Tuning a nanobody against lipoate-protein ligase

The target, lipoate-protein ligase from Lactobacillaceae (possibly a single domain of it): MAQISYTLSNHQLKGIRLSGDLFSNLDRDSFESALIGTVFDQKTISEIITNQLDTAPIMGISADQLTSMLFSSELN

The starting nanobody, numbered sequentially rather than by an antibody scheme: QVQLQESGGGLVQAGGSLRLSCAASGTIFSILYNGWYRQAPGKQREWVAGINSGGRTNYADFVKGRFTISRDNAKNTVFLQMNSLKPEDTAVYYCNRAERSGYTITIPWGKGTQVTVSS

This is the structural model for those sequences.
């Protein structure tokens, strides 16, 4: 099981934590650090997640799916 | 915690059909999507099909027209109807889902069910 927890303040992503079985070689600390302090906007977050997953994909979860989960958007 | 269990796998001859089920148990929160994936020996896990909270379905190109994903919300069960099976469909099939509770997204995975397609 995998889990993503995050916190928002002043329209910014103040914290994010990836835990559990994500089936990836992703450096989670680097991924989380790239997102913390950014404006919580779907375009901004999508660009960061896409760049981070480009070199270390998460098996079975696309950058678009992950972004949609954070914004409660329906998955395509 | 939500637990997912796949069933319906087995051995089938090429051209045959199987219906996979993914039953959910435990505390269930707001469901964002359900998905089916597969992993053949020595290969990476790959997406097969998905169904969103509104019932829209999507499929990988390699299975278009042969597989159908569906959901029975009353039973908390997701299905994958697999028709016209080919030997290259041989894999362990996994289901997952994404659930939201506040600012926490949980992505449980099932333990998988083996599908073997013989020529």
């Amino acid at each position: 099981m995998a889990q993503i927890s995050y916190t928002l303040s002043n329209h910014q992503l103040k914290g994010i934590r990836l835990s559990g079985d994500l089936f990836s070689n992703l450096d989670r600390d680097s991924f989380e650090s790239a997102l913390i302090g950014t404006v919580f906007d779907q375009k901004t977050i999508s660009e960061i997640i896409t760049n981070q997953l480009d070199t270390a994909p998460i098996m079975g979860i696309s950058a678009d799916q992950l972004t949609s989960m954070l914004f409660s958007s329906e998955l395509n | 915690q939500v637990q997912l269990q796949e069933s319906g796998g087995g051995l089938v001859q090429a051209g045959g059909s199987l219906r996979l089920s993914c039953a959910a148990s435990g505390t269930i929160f707001s469901i964002l999507y359900n998905g089916w994936y597969r992993q053949a020996p020595g290969k990476q896990r790959e997406w097969v099909a998905g169904i969103n909270s509104g019932g829209r379905t999507n499929y990988a190109d390699f299975v278009k027209g042969r597989f159908t994903i569906s959901r029975d919300n009353a039973k908390n069960t997701v299905f994958l109807q697999m028709n016209s099976l080919k030997p290259e469909d041989t894999a362990v099939y996994y289901c997952n889902r994404a659930e939201r509770s506040g600012y926490t997204i949980t992505i449980p995975w099932g333990k998988g069910t083996q599908v073997t397609v013989s020529s």

All structures and binding changes here are computed predictions, not laboratory measurements.

Trial 1. Q: Binder L32 in CDR1 rests against target M69, while R100 in CDR3 hydrogen-bonds to target Y6, S72 and the backbone of M69 and L70. Assume L to Y at position 32 and R to K at position 100. Is binding predicted to drop? A: No, it is predicted to rise greatly, and this becomes the running best. Y32 finds no lasting partner, but binder I31 now reaches target S72 to E74. K100 bonds to the same residues and also lies against Y6 and M69. Lysine may fit this spot more snugly, though neither replacement is tested alone.

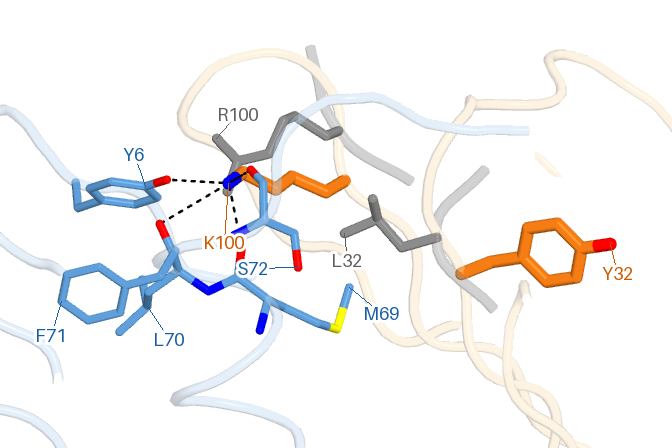
R to K at 100 and L to Y at 32 near target Y6, M69 and S72, with old side chains gray, new ones orange and target residues blue. Each close-up shows one of several predicted models, with close polar atoms joined by dashes; a bond that most other predictions lack is treated as absent in the text.

Trial 2. Q: Binder S30 in CDR1 grazes the target's tail, E74 to N76, and the backbone of G102 in CDR3 bonds to E74. With S to N at position 30 and G to A at position 102, which way would predicted binding move? A: Probably nowhere, so the running best stays. N30 bonds to E74 while A102 only brushes it, and binder Y32 replaces I31 against target S72. These exchanges may cancel out.

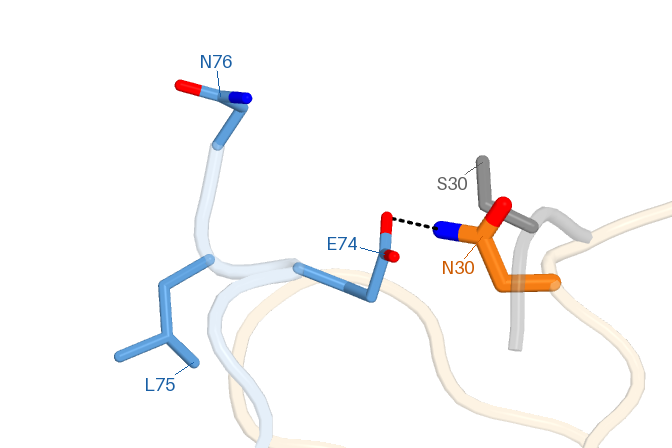
S to N at 30 beside target E74, L75 and N76.

Trial 3. Q: Binder S30 and S101 (CDR3) skim target E74, and I31 touches M69 and S72 to E74. Does predicted binding survive S to E at position 30, I to T at position 31 and S to F at position 101? A: Yes, it improves, and all three carry forward. T31 and F101 hold no lasting contact, and E30 sits near the like-charged E74, so their own contacts do not explain the gain. It may be indirect, as binder Y32 meets target M69 and T104 bonds to S5.

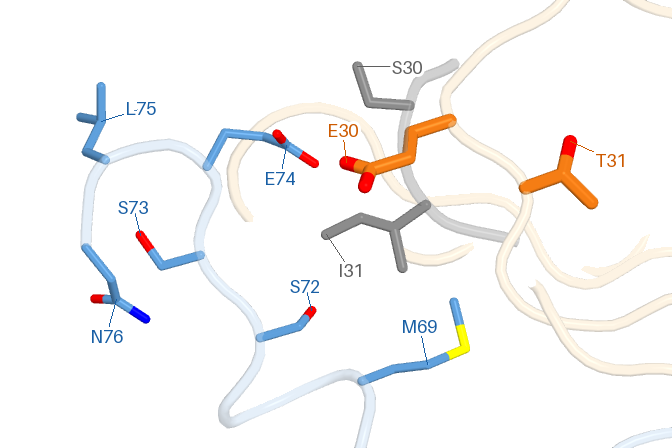
I to T at 31 and S to E at 30 near target M69 and S72 to N76.

Trial 4. Q: Binder I105 in CDR3 pairs backbone to backbone with target strand residue I4 and nestles against I4, M69 and L70. Would I to N at position 105 outcompete the running best? A: No, it is predicted to lose heavily, and the complex can no longer be modelled with confidence. A polar amide probably suits this greasy spot between strand and helix poorly.

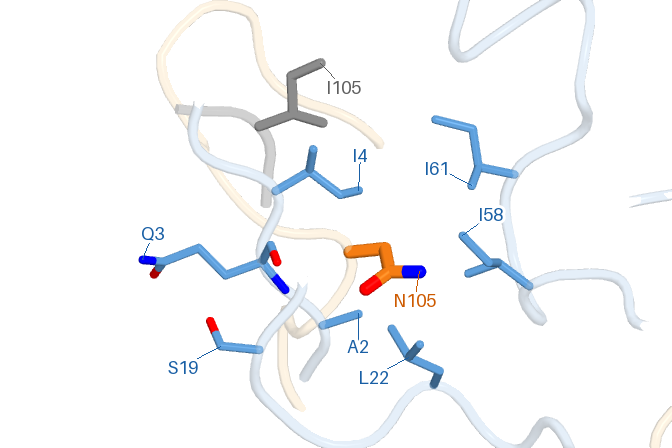
I to N at 105, laid onto the earlier pose, near target A2, I4 and I61.

Trial 5. Q: Binder E99 in CDR3 only grazes target M69. Assume E to Q at position 99. Is binding predicted to drop? A: Yes, sharply. Q99 has no lasting partner, binder Y33 leaves M69, and N96 loses its bond to the backbone of target G60. Direct contacts at 99 cannot explain this; the charge may help shape the binder's loop.

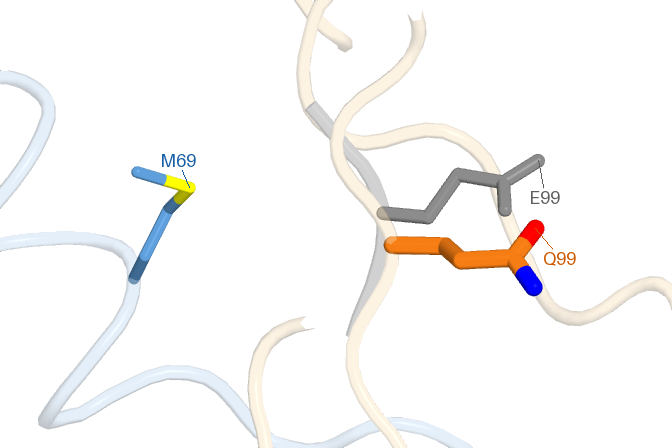
E to Q at 99 near target M69.

Trial 6. Q: Binder Y33 in CDR1 leans on Q65 and M69 of the target helix. If the running best acquires Y to L at position 33, which way would predicted binding move? A: Far downward, most likely. L33 keeps Q65 but misses M69, and binder I105 slips off the side chain of target I4. Leucine may be too small to cover the helix as the ring does.

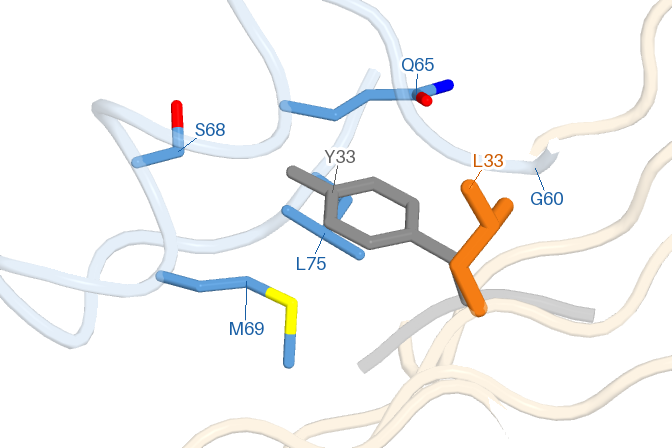
Y to L at 33 near target Q65, M69 and L75.

Trial 7. Q: Binder Y32 now lies against target M69 and S72 and hydrogen-bonds to S72. Does predicted binding survive Y to I at position 32? A: No, it weakens greatly. I32 touches both residues but cannot make the bond, and the links from binder N96 to target G60 and from T104 to S5 also go. Tyrosine's ring and hydroxyl probably help seat the binder in a way a branched aliphatic chain cannot.

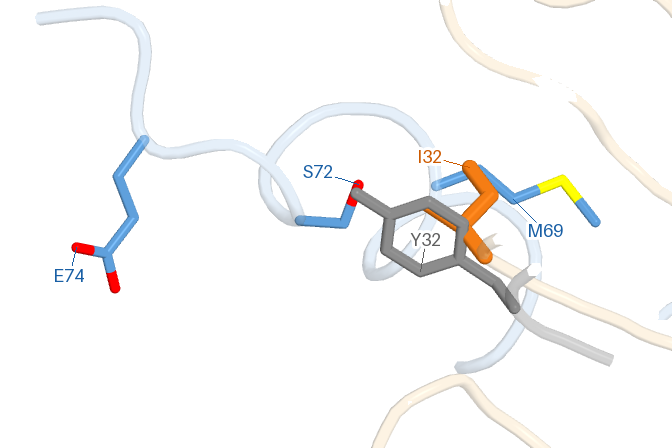
Y to I at 32 near target M69, S72 and E74.

Trial 8. Q: Binder E30 sits near the negative charge of target E74, and Y32 holds M69 and S72. Would a variant with E to D at position 30 and Y to G at position 32 outcompete the running best? A: No, it is predicted to fall far behind. Neither new residue keeps hold of the target. Given trial 7, the missing tyrosine is the likelier cause, though D30 may contribute.

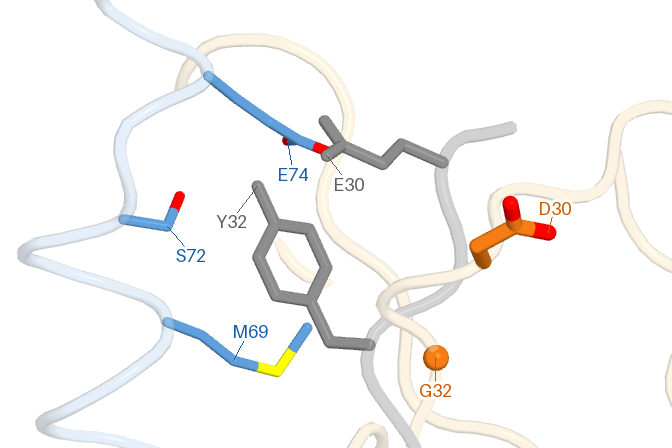
Y to G at 32 and E to D at 30 near target M69, S72 and E74.

Trial 9. Q: Binder T106 in CDR3 touches target strand residue Q3. Assume T to A at position 106. Is binding predicted to drop? A: No, it is predicted to stay about level, and T106 is kept. A106 merely brushes target M1 to Q3. Side chains alternate along a strand, so this one probably points away from the hydrophobic patch its neighbors fill.

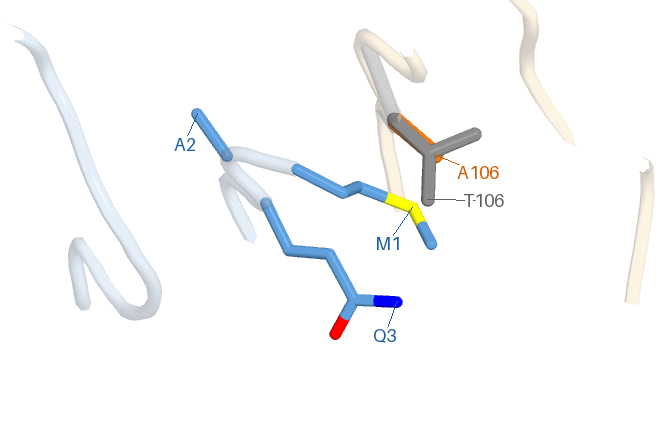
T to A at 106 beside target M1, A2 and Q3.

Trial 10. Q: Binder E30 lies near target E74, and T104 in CDR3 touches Q3 and bonds to S5. With E to R at position 30 and T to S at position 104, which way would predicted binding move? A: Steeply downward. R30 bonds to the backbone of target S73, S104 bonds to Q3 instead of S5, and the binder's contacts around target G60 rearrange. Threonine's branch may steady the strand pairing, but either replacement could be responsible.

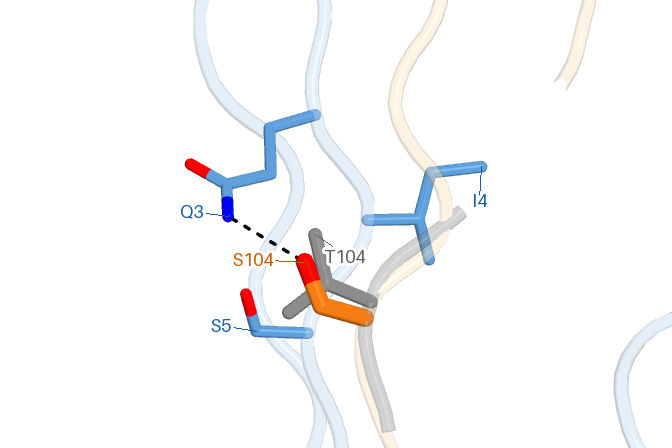
T to S at 104 beside target Q3, I4 and S5.

Trial 11. Q: Binder E30 neighbors target E74, K100 engages Y6, M69 and S72, and T104 meets Q3 and S5. Does predicted binding survive E to S at position 30, K to R at position 100 and T to G at position 104? A: No, it weakens greatly, and no reliable binding arrangement emerges. S30 and R100 both occur in the starting design, so suspicion falls on flexible glycine loosening the strand, although nothing isolates it.

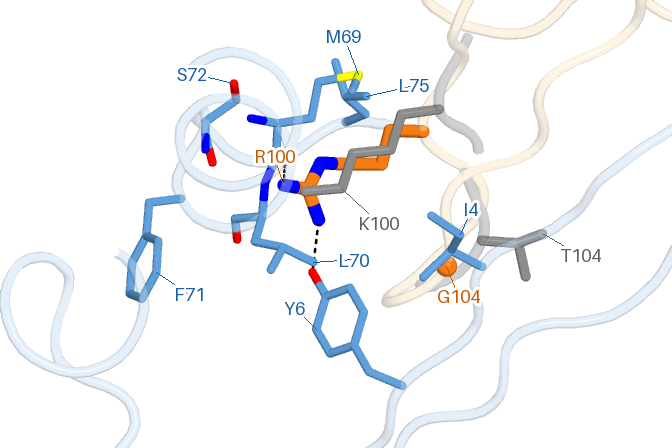
K to R at 100 and T to G at 104 near target I4, Y6, M69 and S72.

Trial 12. Q: Binder N96, at the base of CDR3, bonds to the backbone of target loop residue G60. Would N to Y at position 96 outcompete the running best? A: No, it is predicted to lose by a wide margin. Y96 rests on target M59 without that bond, and binder framework residue Y37 also lets go of G60. The ring probably crowds a place suited to a small polar group.

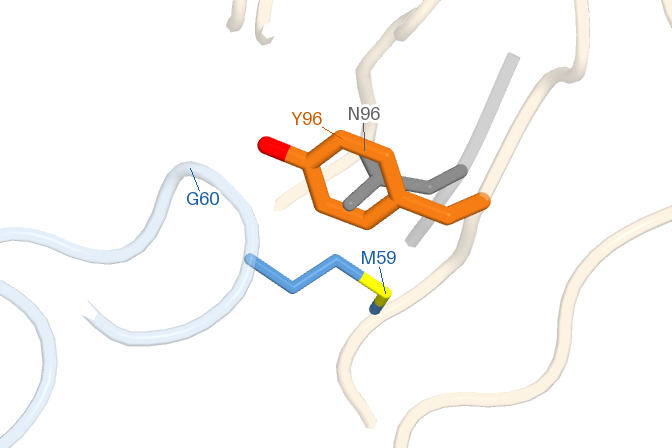
N to Y at 96 near target M59 and G60.

Trial 13. Q: Binder N96 bonds to target G60, while I107 in CDR3 pairs with the backbone of A2 and touches A2, G60 and I61. Assume N to H at position 96 and I to F at position 107. Is binding predicted to drop? A: Yes, plainly. H96 touches G60 without bonding. F107 keeps the pairing and extends to target Q3 and I4, while binder I105 loses side-chain contact with I4. The lost bond, the added bulk or both may be responsible.

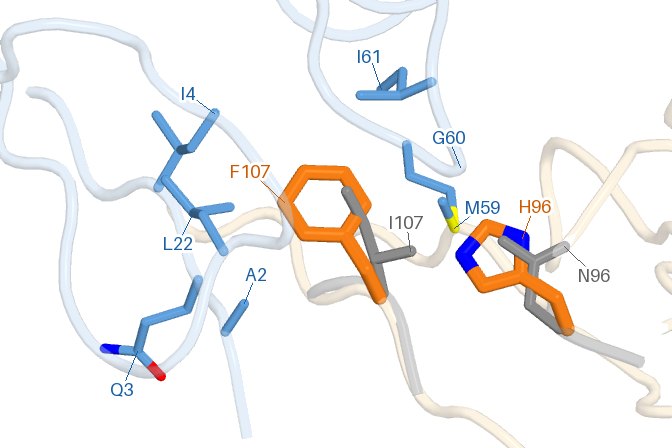
I to F at 107 and N to H at 96 near target A2, I4, G60 and I61.

Trial 14. Q: Binder K100 bonds to target Y6, S72 and the backbone of M69 and S72. If it undergoes K to Y at position 100, which way would predicted binding move? A: Far downward. Y100 touches M69 and S72 but makes none of those bonds, and the binder shifts on the target. The oxygens clustered at this helix end probably favor a flexible, positively charged donor.

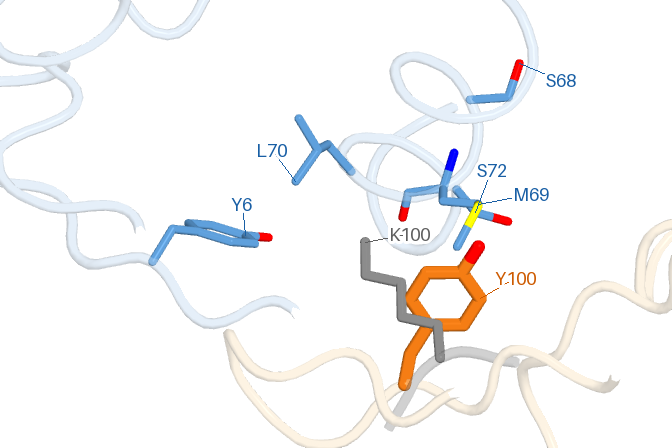
K to Y at 100 near target Y6, M69, L70 and S72.

Trial 15. Q: Binder I107 pairs with the backbone of target A2 and tucks against G60 and I61. Does predicted binding survive I to P at position 107? A: No, it falls steeply, and the binder's placement becomes uncertain. Proline lacks a backbone NH and disrupts strands, so it probably breaks the pairing.

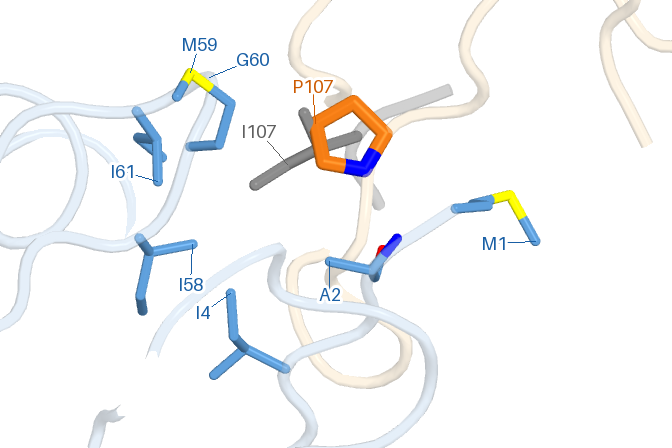
I to P at 107, laid onto the earlier pose, near target A2, G60 and I61.

Trial 16. Q: Binder A98 in CDR3 touches target M69. Would A to L at position 98 outcompete the running best? A: Yes, it is predicted to, and it becomes the running best. L98 reaches target I61, Q65 and M69, while binder Y33 gives up the latter two. The longer side chain probably fills hydrophobic space that alanine leaves open, taking over the covering of the helix.

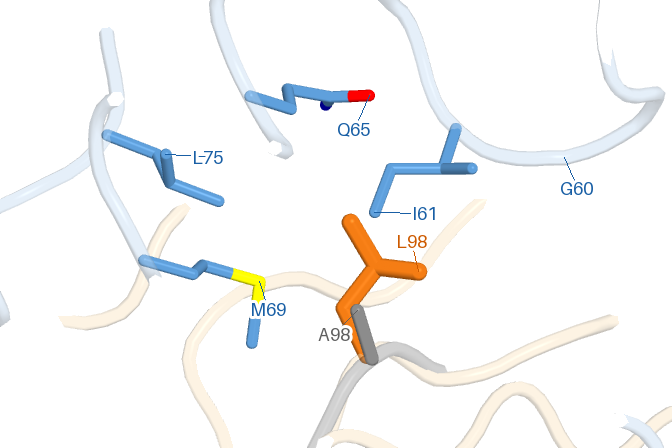
A to L at 98 near target I61, Q65 and M69.

Trial 17. Q: Binder T31 in CDR1 has no lasting target contact. Assume T to I at position 31. Is binding predicted to drop? A: No, it is predicted to rise, and the replacement carries forward. I31 makes no lasting contact either, but the backbone of binder G54 in CDR2 now bonds to target E74. The effect is presumably indirect. Restoring isoleucine also suggests that trial 3's gain need not have come from T31.

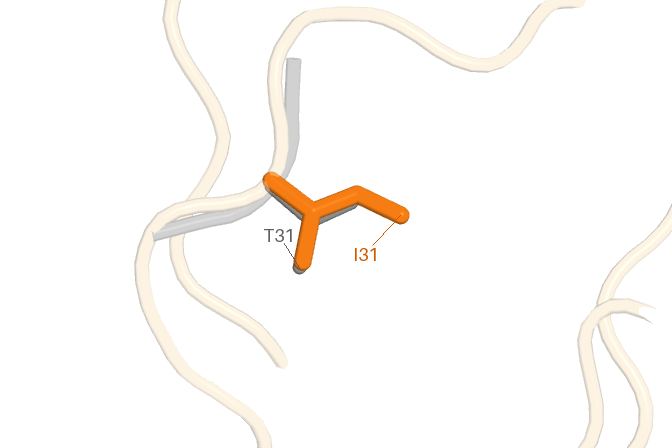
T to I at 31, with no target residue close enough to draw.

Trial 18. Q: Binder Y103 in CDR3 pairs with target Y6 and lies against Y6 and L8, T104 meets Q3 and S5, and I105 pairs with I4 and touches M69. With Y to S at position 103, T to L at position 104 and I to W at position 105, which way would predicted binding move? A: Far downward. S103 loses the pairing and only skims the strand, and L104 loses the S5 bond. W105 stays paired and reaches target M69 and L75, but binder S53 and G54 release E74. A weakened strand pairing is plausible, though no single replacement can be blamed.

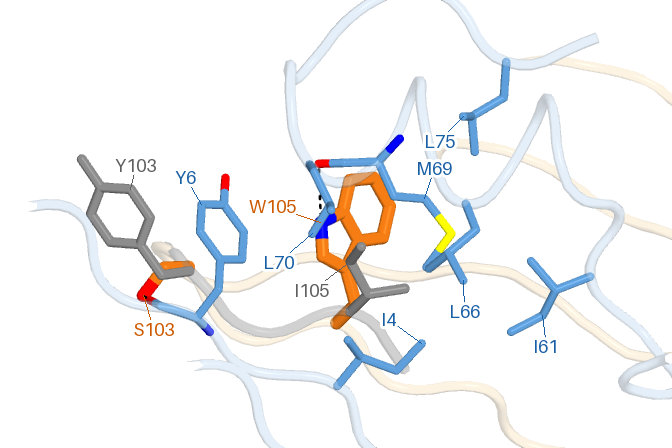
I to W at 105 and Y to S at 103 near target I4, Y6, M69 and L75.

The overall best comes from trial 17, carries E30, Y32, L98, K100 and F101, and is predicted to bind far better than the start: QVQLQESGGGLVQAGGSLRLSCAASGTIFEIYYNGWYRQAPGKQREWVAGINSGGRTNYADFVKGRFTISRDNAKNTVFLQMNSLKPEDTAVYYCNRLEKFGYTITIPWGKGTQVTVSS

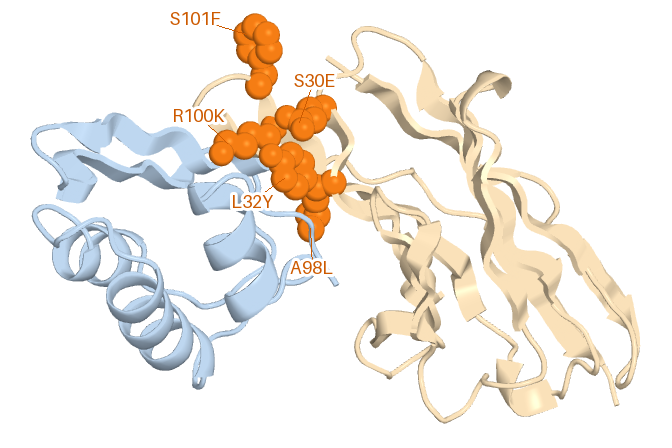
The final complex, with the target pale blue, the binder pale orange and side chains that differ from the start as orange spheres.

The predictions favor a binder whose CDR3 runs alongside the target's first strand, with binder Y103, I105 and I107 pairing with target Y6, I4 and A2. They favor isoleucine at binder positions 105 and 107 and leucine at 98 for the hydrophobic surface around target I61 and M69. Among polar contacts, they favor lysine at 100 for target Y6, S72 and the M69 backbone, threonine at 104 for S5, and asparagine at 96 for the G60 backbone. Tyrosines at binder positions 32 and 33 are preferred, and in the best design they join CDR2 in holding the target's tail. Binder E99 and I31 seem to help indirectly, while position 106 tolerates alanine.

The predictions argue against asparagine at 105, proline at 107, rings at 96 or 100, shrinking either CDR1 tyrosine, and neutralizing E99. Every variant that alters T104 also fares badly, though always alongside other replacements.